Point mutations in a minibinder against calpastatin

The starting design was an 88-residue helical minibinder, modeled with its second and third helices lying against a bacterial protein annotated as calpastatin.

Target sequence: MKDNISRFIKAQAGVYETALAEIKNGRKKSHWIWYIFPQLVNLGYSETAKYYGIKDMVEAKAYLANETLRQRLVEISNALLSLPKNDALEVMGSPDHLKLRSSMTLFALSDPECEVFRKVLDKYYEGRMDDKTVALLKNQEQGK

Starting binder sequence: GAEETLKATKEVLADLRALEAVLEENRHDKKALVKIAERFDELAMRFQELQNIFRDQPLPPEARRELKKVVRQHARVMERMMEVMGEN

Here is the predicted structure of the unmutated complex.
């Protein structure tokens, strides 16, 4: 079995600091959503979206078990929490505000003890999870 | 400038509408669907660049209205793509 978590480490090299700075300044300006806030693979259809898509709950947990990826995701999520506004469309732009919700849903379900992901959902999405992510994960449980 | 931004916004809207038509026409053609998905991501990136311009500059109301049409059309294409891809 090929372990592809390293694809995120590789993609984030030289890009993560730019992404963090943009979020701290309140506006995403460049193109990094796929590998900074990854979502389930079934939600994207381009080759890039498929390549950086998270396959299932097992891979999401593996992502969070990687010390570098976990630290980065928690850090940039906390940066989102620190912003004075709560409008995901203003911060992320369309359609990335929808991808952020999907990503935070995935990781909140993957590690409920890590509160930052649920707090992002509370702040920007009224605590509402992405129904498509929830449904996809439930279907995968039945097909595993 | 503002004239160029409005033109680019109208072009993205037109391209998204054309992409929706191509998607419906080719909903059973796996090769076409891959190309449509790549084009959709390309248009989404162009759309993101326009949103950055709108946030950095005061733009006339016509340009803001066109951007809102792009937001709605993009969401529509995304929904249709999910439905079509689920069929294949």
């Amino acid at each position: 079995m090929k372990d592809n978590i390293s694809r995120f480490i590789k993609a984030q090299a030289g890009v993560y600091e730019t992404a963090l700075a943009e979020i701290k300044n309140g506006r995403k300006k460049s193109h990094w959503i796929w590998y900074i806030f990854p979502q389930l693979v079934n939600l994207g259809y381009s080759e890039t979206a498929k390549y950086y898509g998270i396959k299932d709950m097992v891979e999401a947990k593996a992502y969070l078990a990687n010390e570098t990826l976990r630290q980065r995701l928690v850090e940039i999520s906390n940066a989102l929490l620190s912003l004075p506004k709560n409008d995901a469309l203003e911060v992320m732009g369309s359609p990335d505000h929808l991808k952020l919700r999907s990503s935070m849903t995935l990781f909140a379900l993957s590690d409920p003890e890590c509160e930052v992901f649920r707090k992002v959902l509370d702040k920007y999405y009224e605590g509402r999870m992405d129904d498509k992510t929830v449904a996809l994960l439930k279907n995968q449980e039945q097909g595993k | 400038g503002a004239e160029e931004t409005l033109k680019a916004t109208k072009e993205v809207l037109a391209d998204l509408r054309a992409l929706e038509a191509v998607l419906e026409e080719n909903r059973h053609d796996k090769k076409a669907l891959v190309k449509i998905a790549e084009r959709f991501d390309e248009l989404a990136m162009r759309f993101q660049e326009l949103q950055n311009i709108f946030r950095d500059q005061p733009l006339p109301p016509e340009a803001r209205r066109e951007l809102k049409k792009v937001v709605r059309q993009h969401a529509r294409v995304m929904e249709r793509m999910m439905e079509v891809m689920g069929e294949n």

Helix 2 supplied most of the interface. Its early turns met the target's Tyr45, Ser46 and Glu47, its middle crossed His31, Trp34 and the loop around Pro95, and its far end reached a basic loop running from Arg27 to Lys29. Helix 3 lay alongside, touching the target's Pro95, Tyr45 and Lys132. All structures here, and all verdicts on binding, came from computation rather than measurement. Each mutant was built on the best design so far, the incumbent, and compared with it.

So, the Glu38→Asn mutant versus the starting design: the mutant was predicted to bind tighter. The binder's Glu38, on helix 2, had hydrogen-bonded to the backbone of the target's Glu47, but this put two negative side chains close together. Asparagine kept the backbone bond without the charge, so relief of that repulsion is the likely explanation. The binder's Val34 also came into contact with Glu47. This mutant became the incumbent.

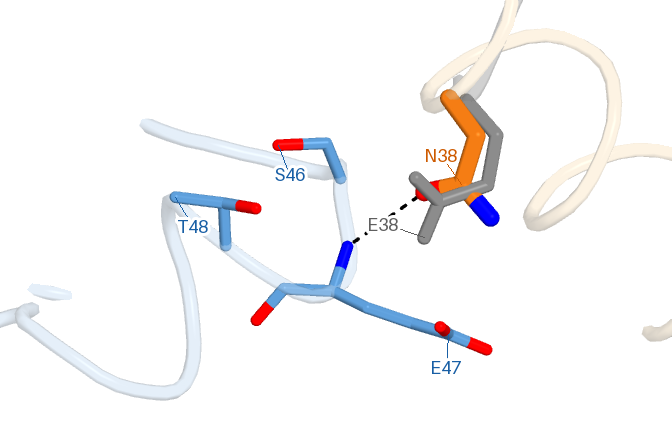
Glu38→Asn beside the target's Ser46, Glu47 and Thr48, with the old side chain gray, the new one orange and target residues blue. Dashes in these pictures mark polar contacts in a single prediction; a bond that most other predictions lack is treated as absent in the text.

Asn52→Met, when placed in the incumbent, left predicted binding about where it was. Toward the far end of helix 2, Asn52 had hydrogen-bonded to the backbone of the target's Lys29. Methionine still rested against that lysine but could not make the bond, and the binder's Phe47 lost touch with the target's Ser94. Apparently neither loss mattered much. Asn52 stayed.

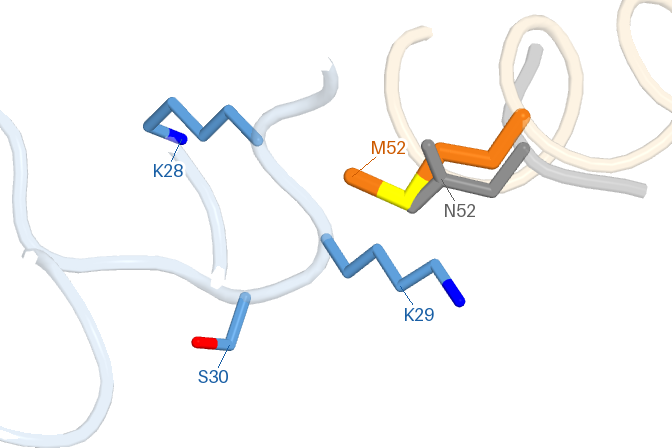
Asn52→Met with the target's Lys28, Lys29 and Ser30.

Modeling suggested that, upon Met45→Ser, the binder lost affinity for the target. From the middle of helix 2, methionine had lain against the target's His31 and Trp34, and its long, flexible side chain suits such aromatic surfaces. Serine reached only His31, and the binder's Glu49 also lost its hydrogen bond to that histidine. The short, polar replacement probably left the patch poorly covered, and it was dropped.

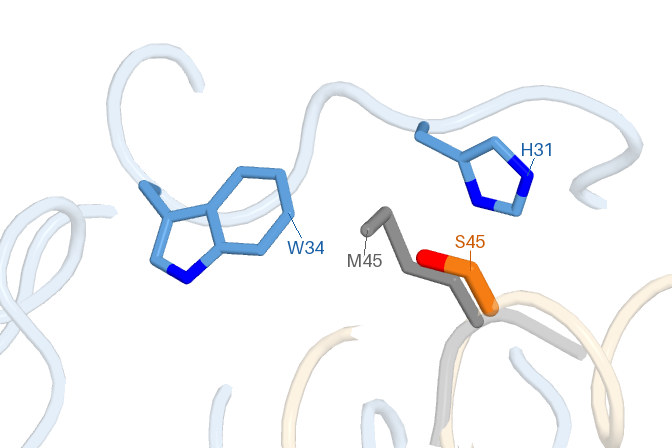
Met45→Ser with the target's His31 and Trp34.

Computational scoring of Asn38→His placed it far below the incumbent. Asparagine had fitted against the target's Glu47 and bonded to its backbone, whereas the histidine mutant could not be positioned reliably on the target. The ring may be too bulky for this spot, though there were no trustworthy new contacts to check that against.

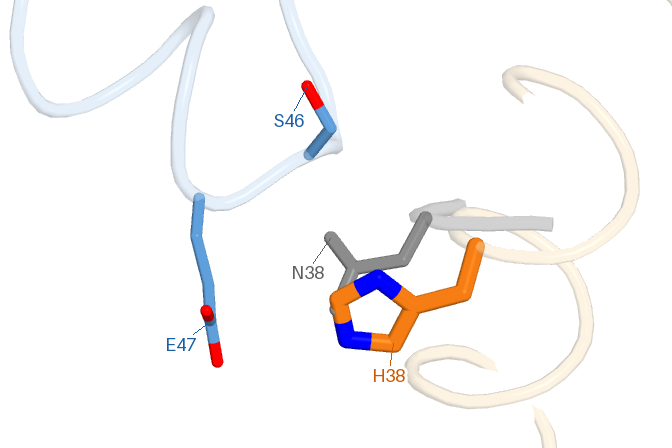
Asn38→His with the target's Ser46 and Glu47.

Next, the Asn38→Leu mutant versus the incumbent: predicted binding was much weaker. Leucine is close to asparagine in size, but its side chain cannot hydrogen-bond to the backbone of the target's Glu47. Again the model settled on no dependable arrangement, so a need for that polar contact is only an inference. Asn38 was kept.

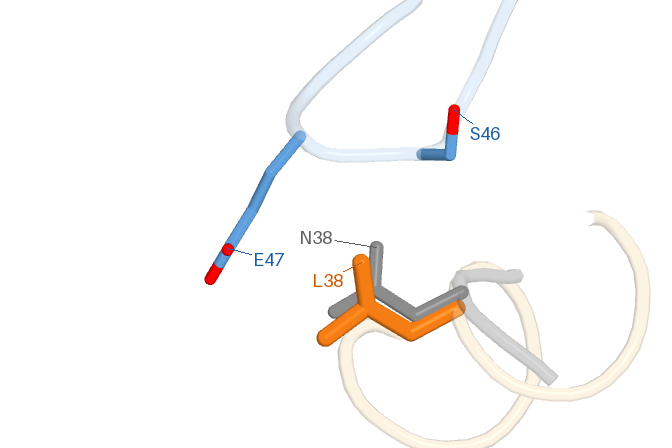
Asn38→Leu, laid onto the earlier design's pose, with the target's Ser46 and Glu47.

Asn52→Gln, introduced into the incumbent, made no real difference to computed binding. The longer amide kept the hydrogen bond to the backbone of the target's Lys29 and added one to that of Lys28. Meanwhile, the binder's Gln51 lost its contact with the target's Gly93 and its bond to the Ser94 backbone. Gains and losses may have canceled, and the incumbent stood.

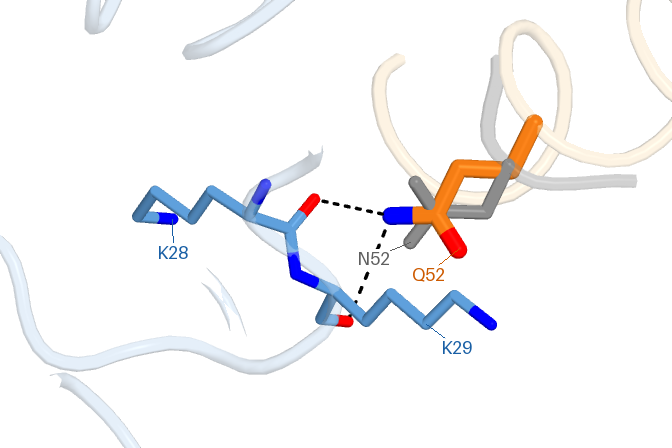
Asn52→Gln with the target's Lys28 and Lys29.

Modeling indicated that, with Ala37→Trp, the binder lost a great deal of affinity. This helix 2 alanine had sat against the target's Tyr45 and Ser46, and no credible bound structure emerged for the tryptophan version. Where a methyl group already touches the target, an indole ring plausibly has no room. Alanine stayed.

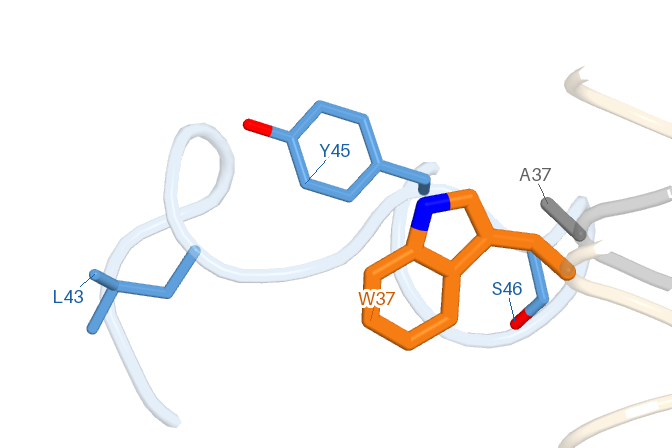
Ala37→Trp with the target's Leu43, Tyr45 and Ser46.

Scoring of Ala44→Ser put its predicted binding above the incumbent's. Both residues, midway along helix 2, touched the target's Pro95, and the new hydroxyl showed no hydrogen bond to the target. Elsewhere, the binder's Asn52 gained a hydrogen bond to the target's Arg27, while its Phe47 and Gln51 lost contacts with the target's Gly93–Ser94 stretch. These shifts do not clearly explain the gain. Ser44 was carried forward.

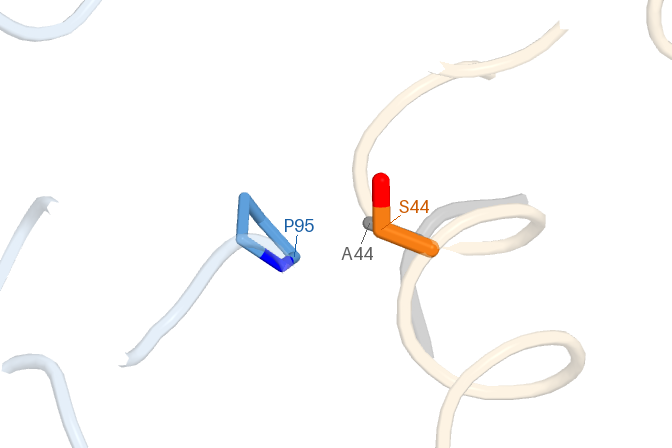
Ala44→Ser with the target's Pro95.

Then the Asn52→Asp mutant versus the incumbent: the two were predicted to bind about equally. Asparagine had hydrogen-bonded to the target's Arg27 and touched Lys29, and aspartate formed a salt bridge with Arg27 instead. Among other shifts, the binder's Asp56 gained a salt bridge to Lys29, but its Met45 lost contact with the target's Trp34. An acid looks natural beside a basic loop, yet it brought no net benefit and was not adopted.

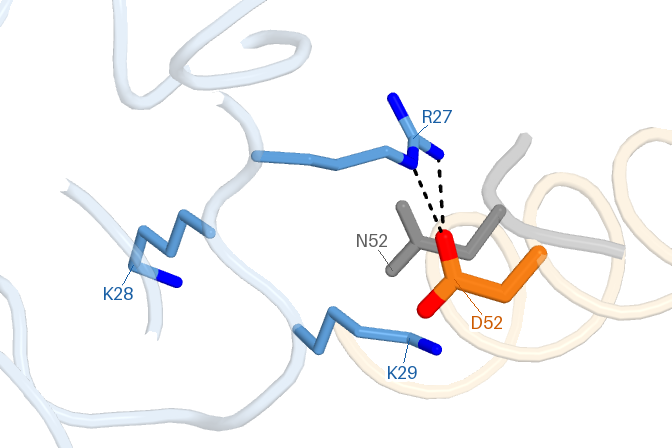
Asn52→Asp with the target's Arg27, Lys28 and Lys29.

Lys7→Ala, when placed in the incumbent, left modeled binding essentially unchanged. Position 7 is on helix 1, and neither side chain made lasting contact with the target, which fits the result. The binder's Asn52 and Asp56 picked up polar contacts with the target's Lys29, evidently to little effect. Lys7 remained.

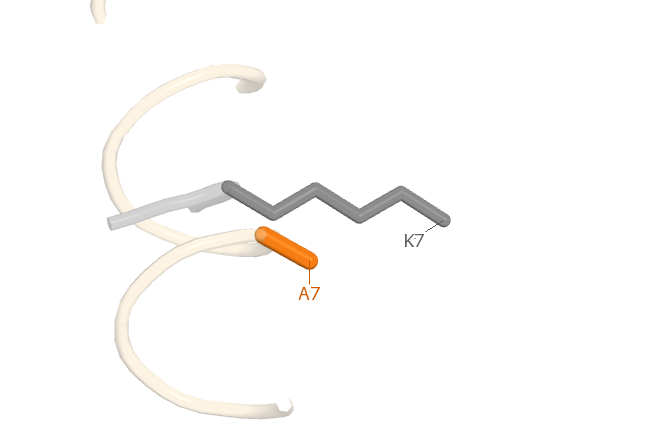
Lys7→Ala, with no target residue near enough to be drawn.

Modeling suggested that, upon Glu49→Asp, the binder gained affinity. Glu49, on helix 2, had both leaned on the target's His31 and hydrogen-bonded to it. Aspartate, shorter by a methylene, kept just the hydrogen bond, and the binder's neighboring Gln48 now bonded to His31 too. The shorter acid may give up less freedom on binding, or leave its neighbor more room. This mutant became the incumbent.

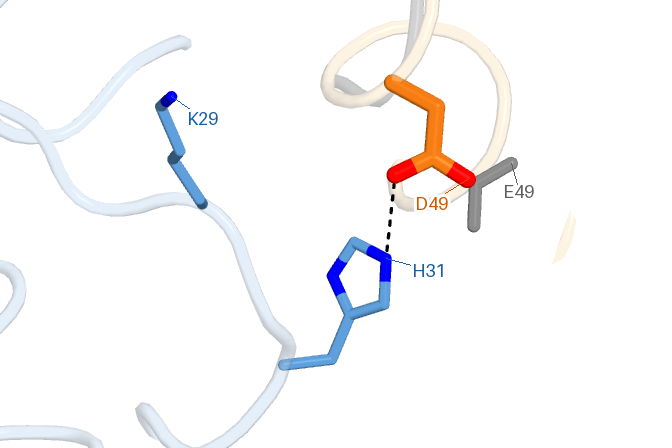
Glu49→Asp with the target's Lys29 and His31.

Computational scoring of Asp49→Tyr placed it far below the incumbent. The hydrogen bond to the target's His31 disappeared, and tyrosine found no consistent contact in its place. Both acids tried here had made that bond, which suggests that a carboxylate serves this histidine much better than a large aromatic group does. Asp49 was retained.

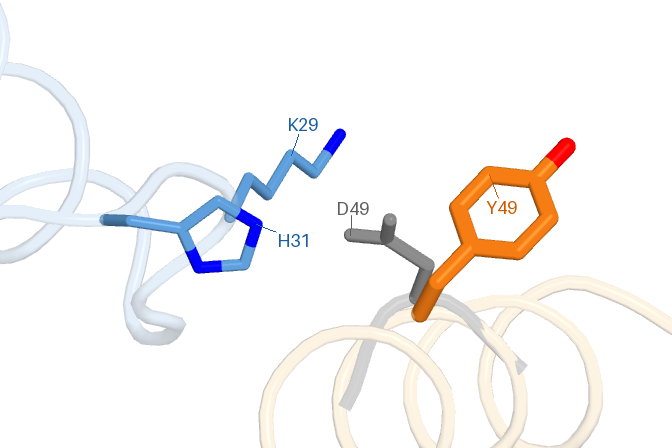
Asp49→Tyr with the target's Lys29 and His31.

Now the Asn38→Ile mutant versus the incumbent: it was expected to bind far more weakly. Isoleucine still touched the target's Glu47 but lacked the backbone hydrogen bond. The binder's Asp41 also lost contact with the target's Trp34, and its Asn52 lost the bond to Arg27, although its Met82 gained contact with the target's Lys132. Taken with leucine, this implies that hydrophobic contact cannot replace the amide. Asn38 stayed.

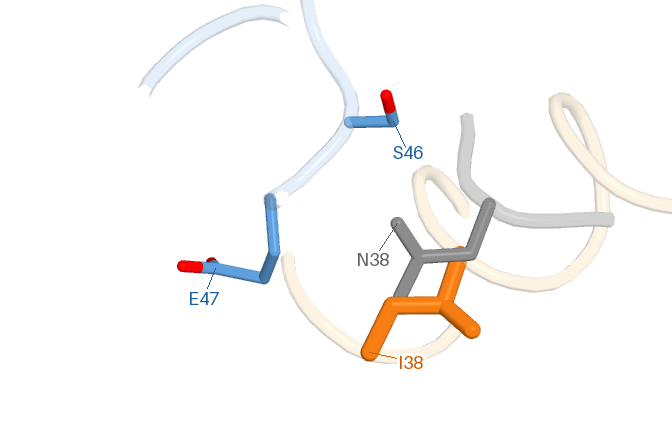
Asn38→Ile with the target's Ser46 and Glu47.

Met85→Tyr, put into the incumbent, left predicted binding roughly where it was. Near the end of helix 3, both side chains rested against the target's Tyr45, and no other contacts changed. An aromatic ring seemingly covered that tyrosine about as well as methionine did, and the mutation was not carried forward.

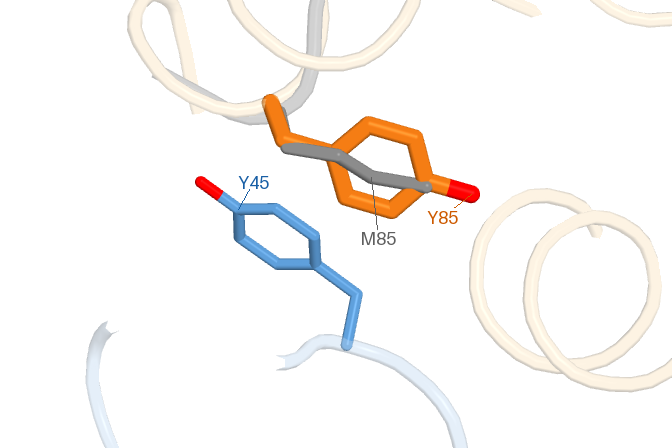
Met85→Tyr with the target's Tyr45.

Modeling indicated that, with Met82→Glu, the binder gained affinity. This helix 3 methionine had only grazed the target's Tyr45 and Lys132, whereas glutamate formed a salt bridge with Lys132. Turning a marginal contact into a charge pair probably accounts for the improvement. New hydrogen bonds also ran from the binder's Asn38 to the target's Glu47, and from the binder's Arg55 to the backbone of the target's Leu89. Glu82 joined the incumbent.

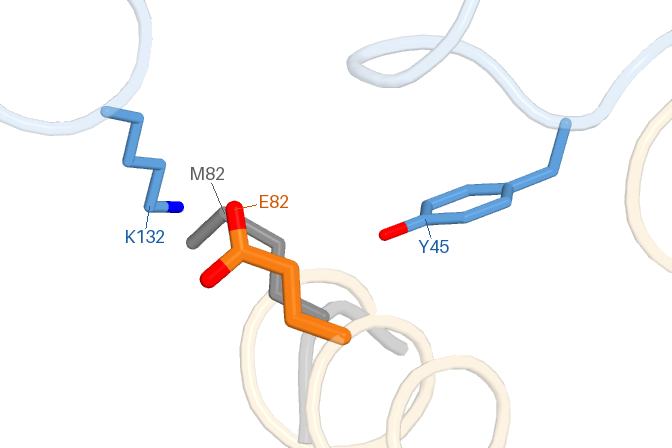
Met82→Glu with the target's Tyr45 and Lys132.

Scoring of Asp41→Ser put its predicted binding far below the incumbent's. Asp41, on helix 2, had hydrogen-bonded to the target's Ser46. Serine is shorter and uncharged and may be unable to hold that partner, but the mutant's placement was too uncertain to confirm this. Aspartate was kept.

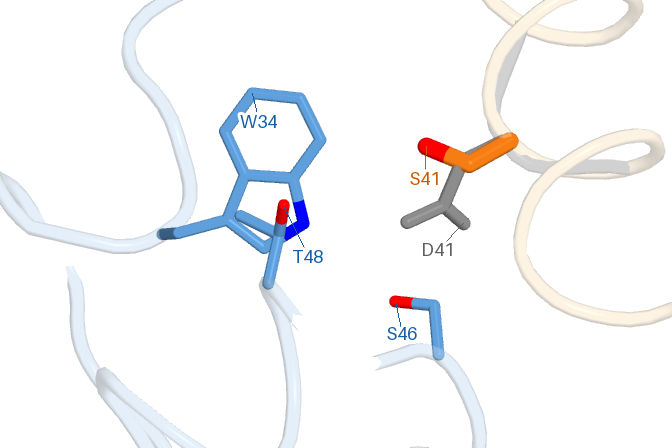
Asp41→Ser, laid onto the earlier design's pose, with the target's Trp34, Ser46 and Thr48.

So, the His74→Val mutant versus the incumbent: the mutant was predicted to bind more weakly. From helix 3, histidine had rested on the target's Pro95, while valine made no persistent contact. Helix 2 contacts shifted too: the binder's Leu33 and Phe40 met the target's Tyr45 and Pro95 respectively, but its Val34 and Asn38 each lost an interaction with Glu47, and its Gln48 lost one with Ser94. The smaller valine probably could not reach the proline, and His74 stayed.

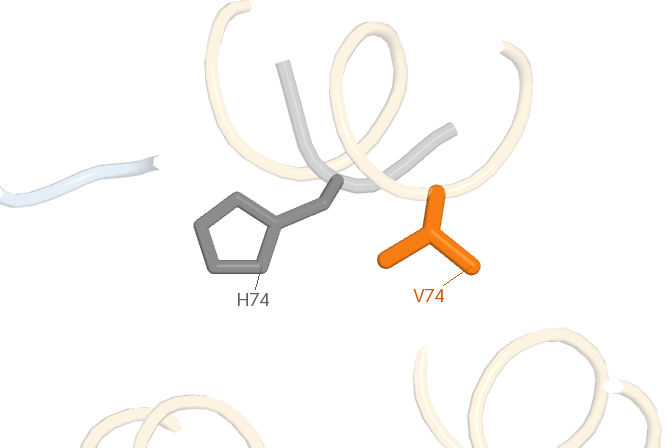
His74→Val, with the old binder laid onto the new pose and no target residue near enough to be drawn.

The best design overall was therefore Glu38→Asn/Ala44→Ser/Glu49→Asp/Met82→Glu. It was predicted to bind far better than the start, and its interface was modeled with confidence.

Final binder sequence: GAEETLKATKEVLADLRALEAVLEENRHDKKALVKIANRFDELSMRFQDLQNIFRDQPLPPEARRELKKVVRQHARVMERMEEVMGEN

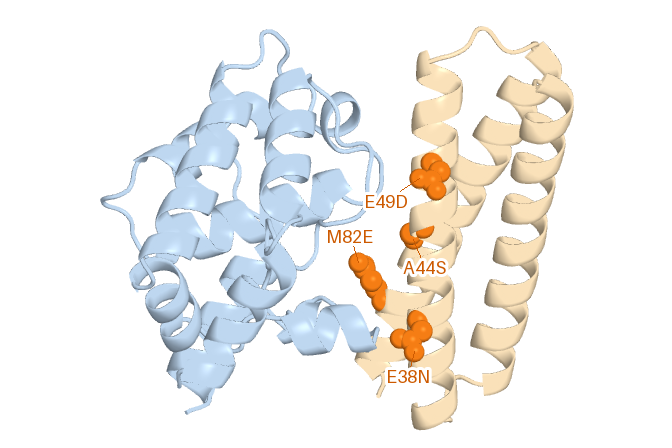
The whole final complex, with the target pale blue, the binder pale orange and the side chains that differ from the start as orange spheres.

For this target, the predictions favor an interface carried by helix 2, with closely fitted residues facing the target's Tyr45 to Glu47. That means a small side chain at binder position 37, a compact, neutral hydrogen-bonding one at 38, and aspartate at 41 for the target's Ser46. Farther along, they favor serine over alanine at 44, methionine at 45 to cover the target's His31 and Trp34, and a short acid at 49 to bond with His31. On helix 3, they favor histidine at 74 against the target's Pro95 and glutamate at 82 opposite its Lys132.

Binder positions 7, 52 and 85 tolerated the substitutions tried without benefiting from them. The predictions argue against an acid beside the target's Glu47, histidine or hydrophobic residues at binder position 38, large aromatics at 37 or 49, and trimming the side chains at 41, 45 or 74.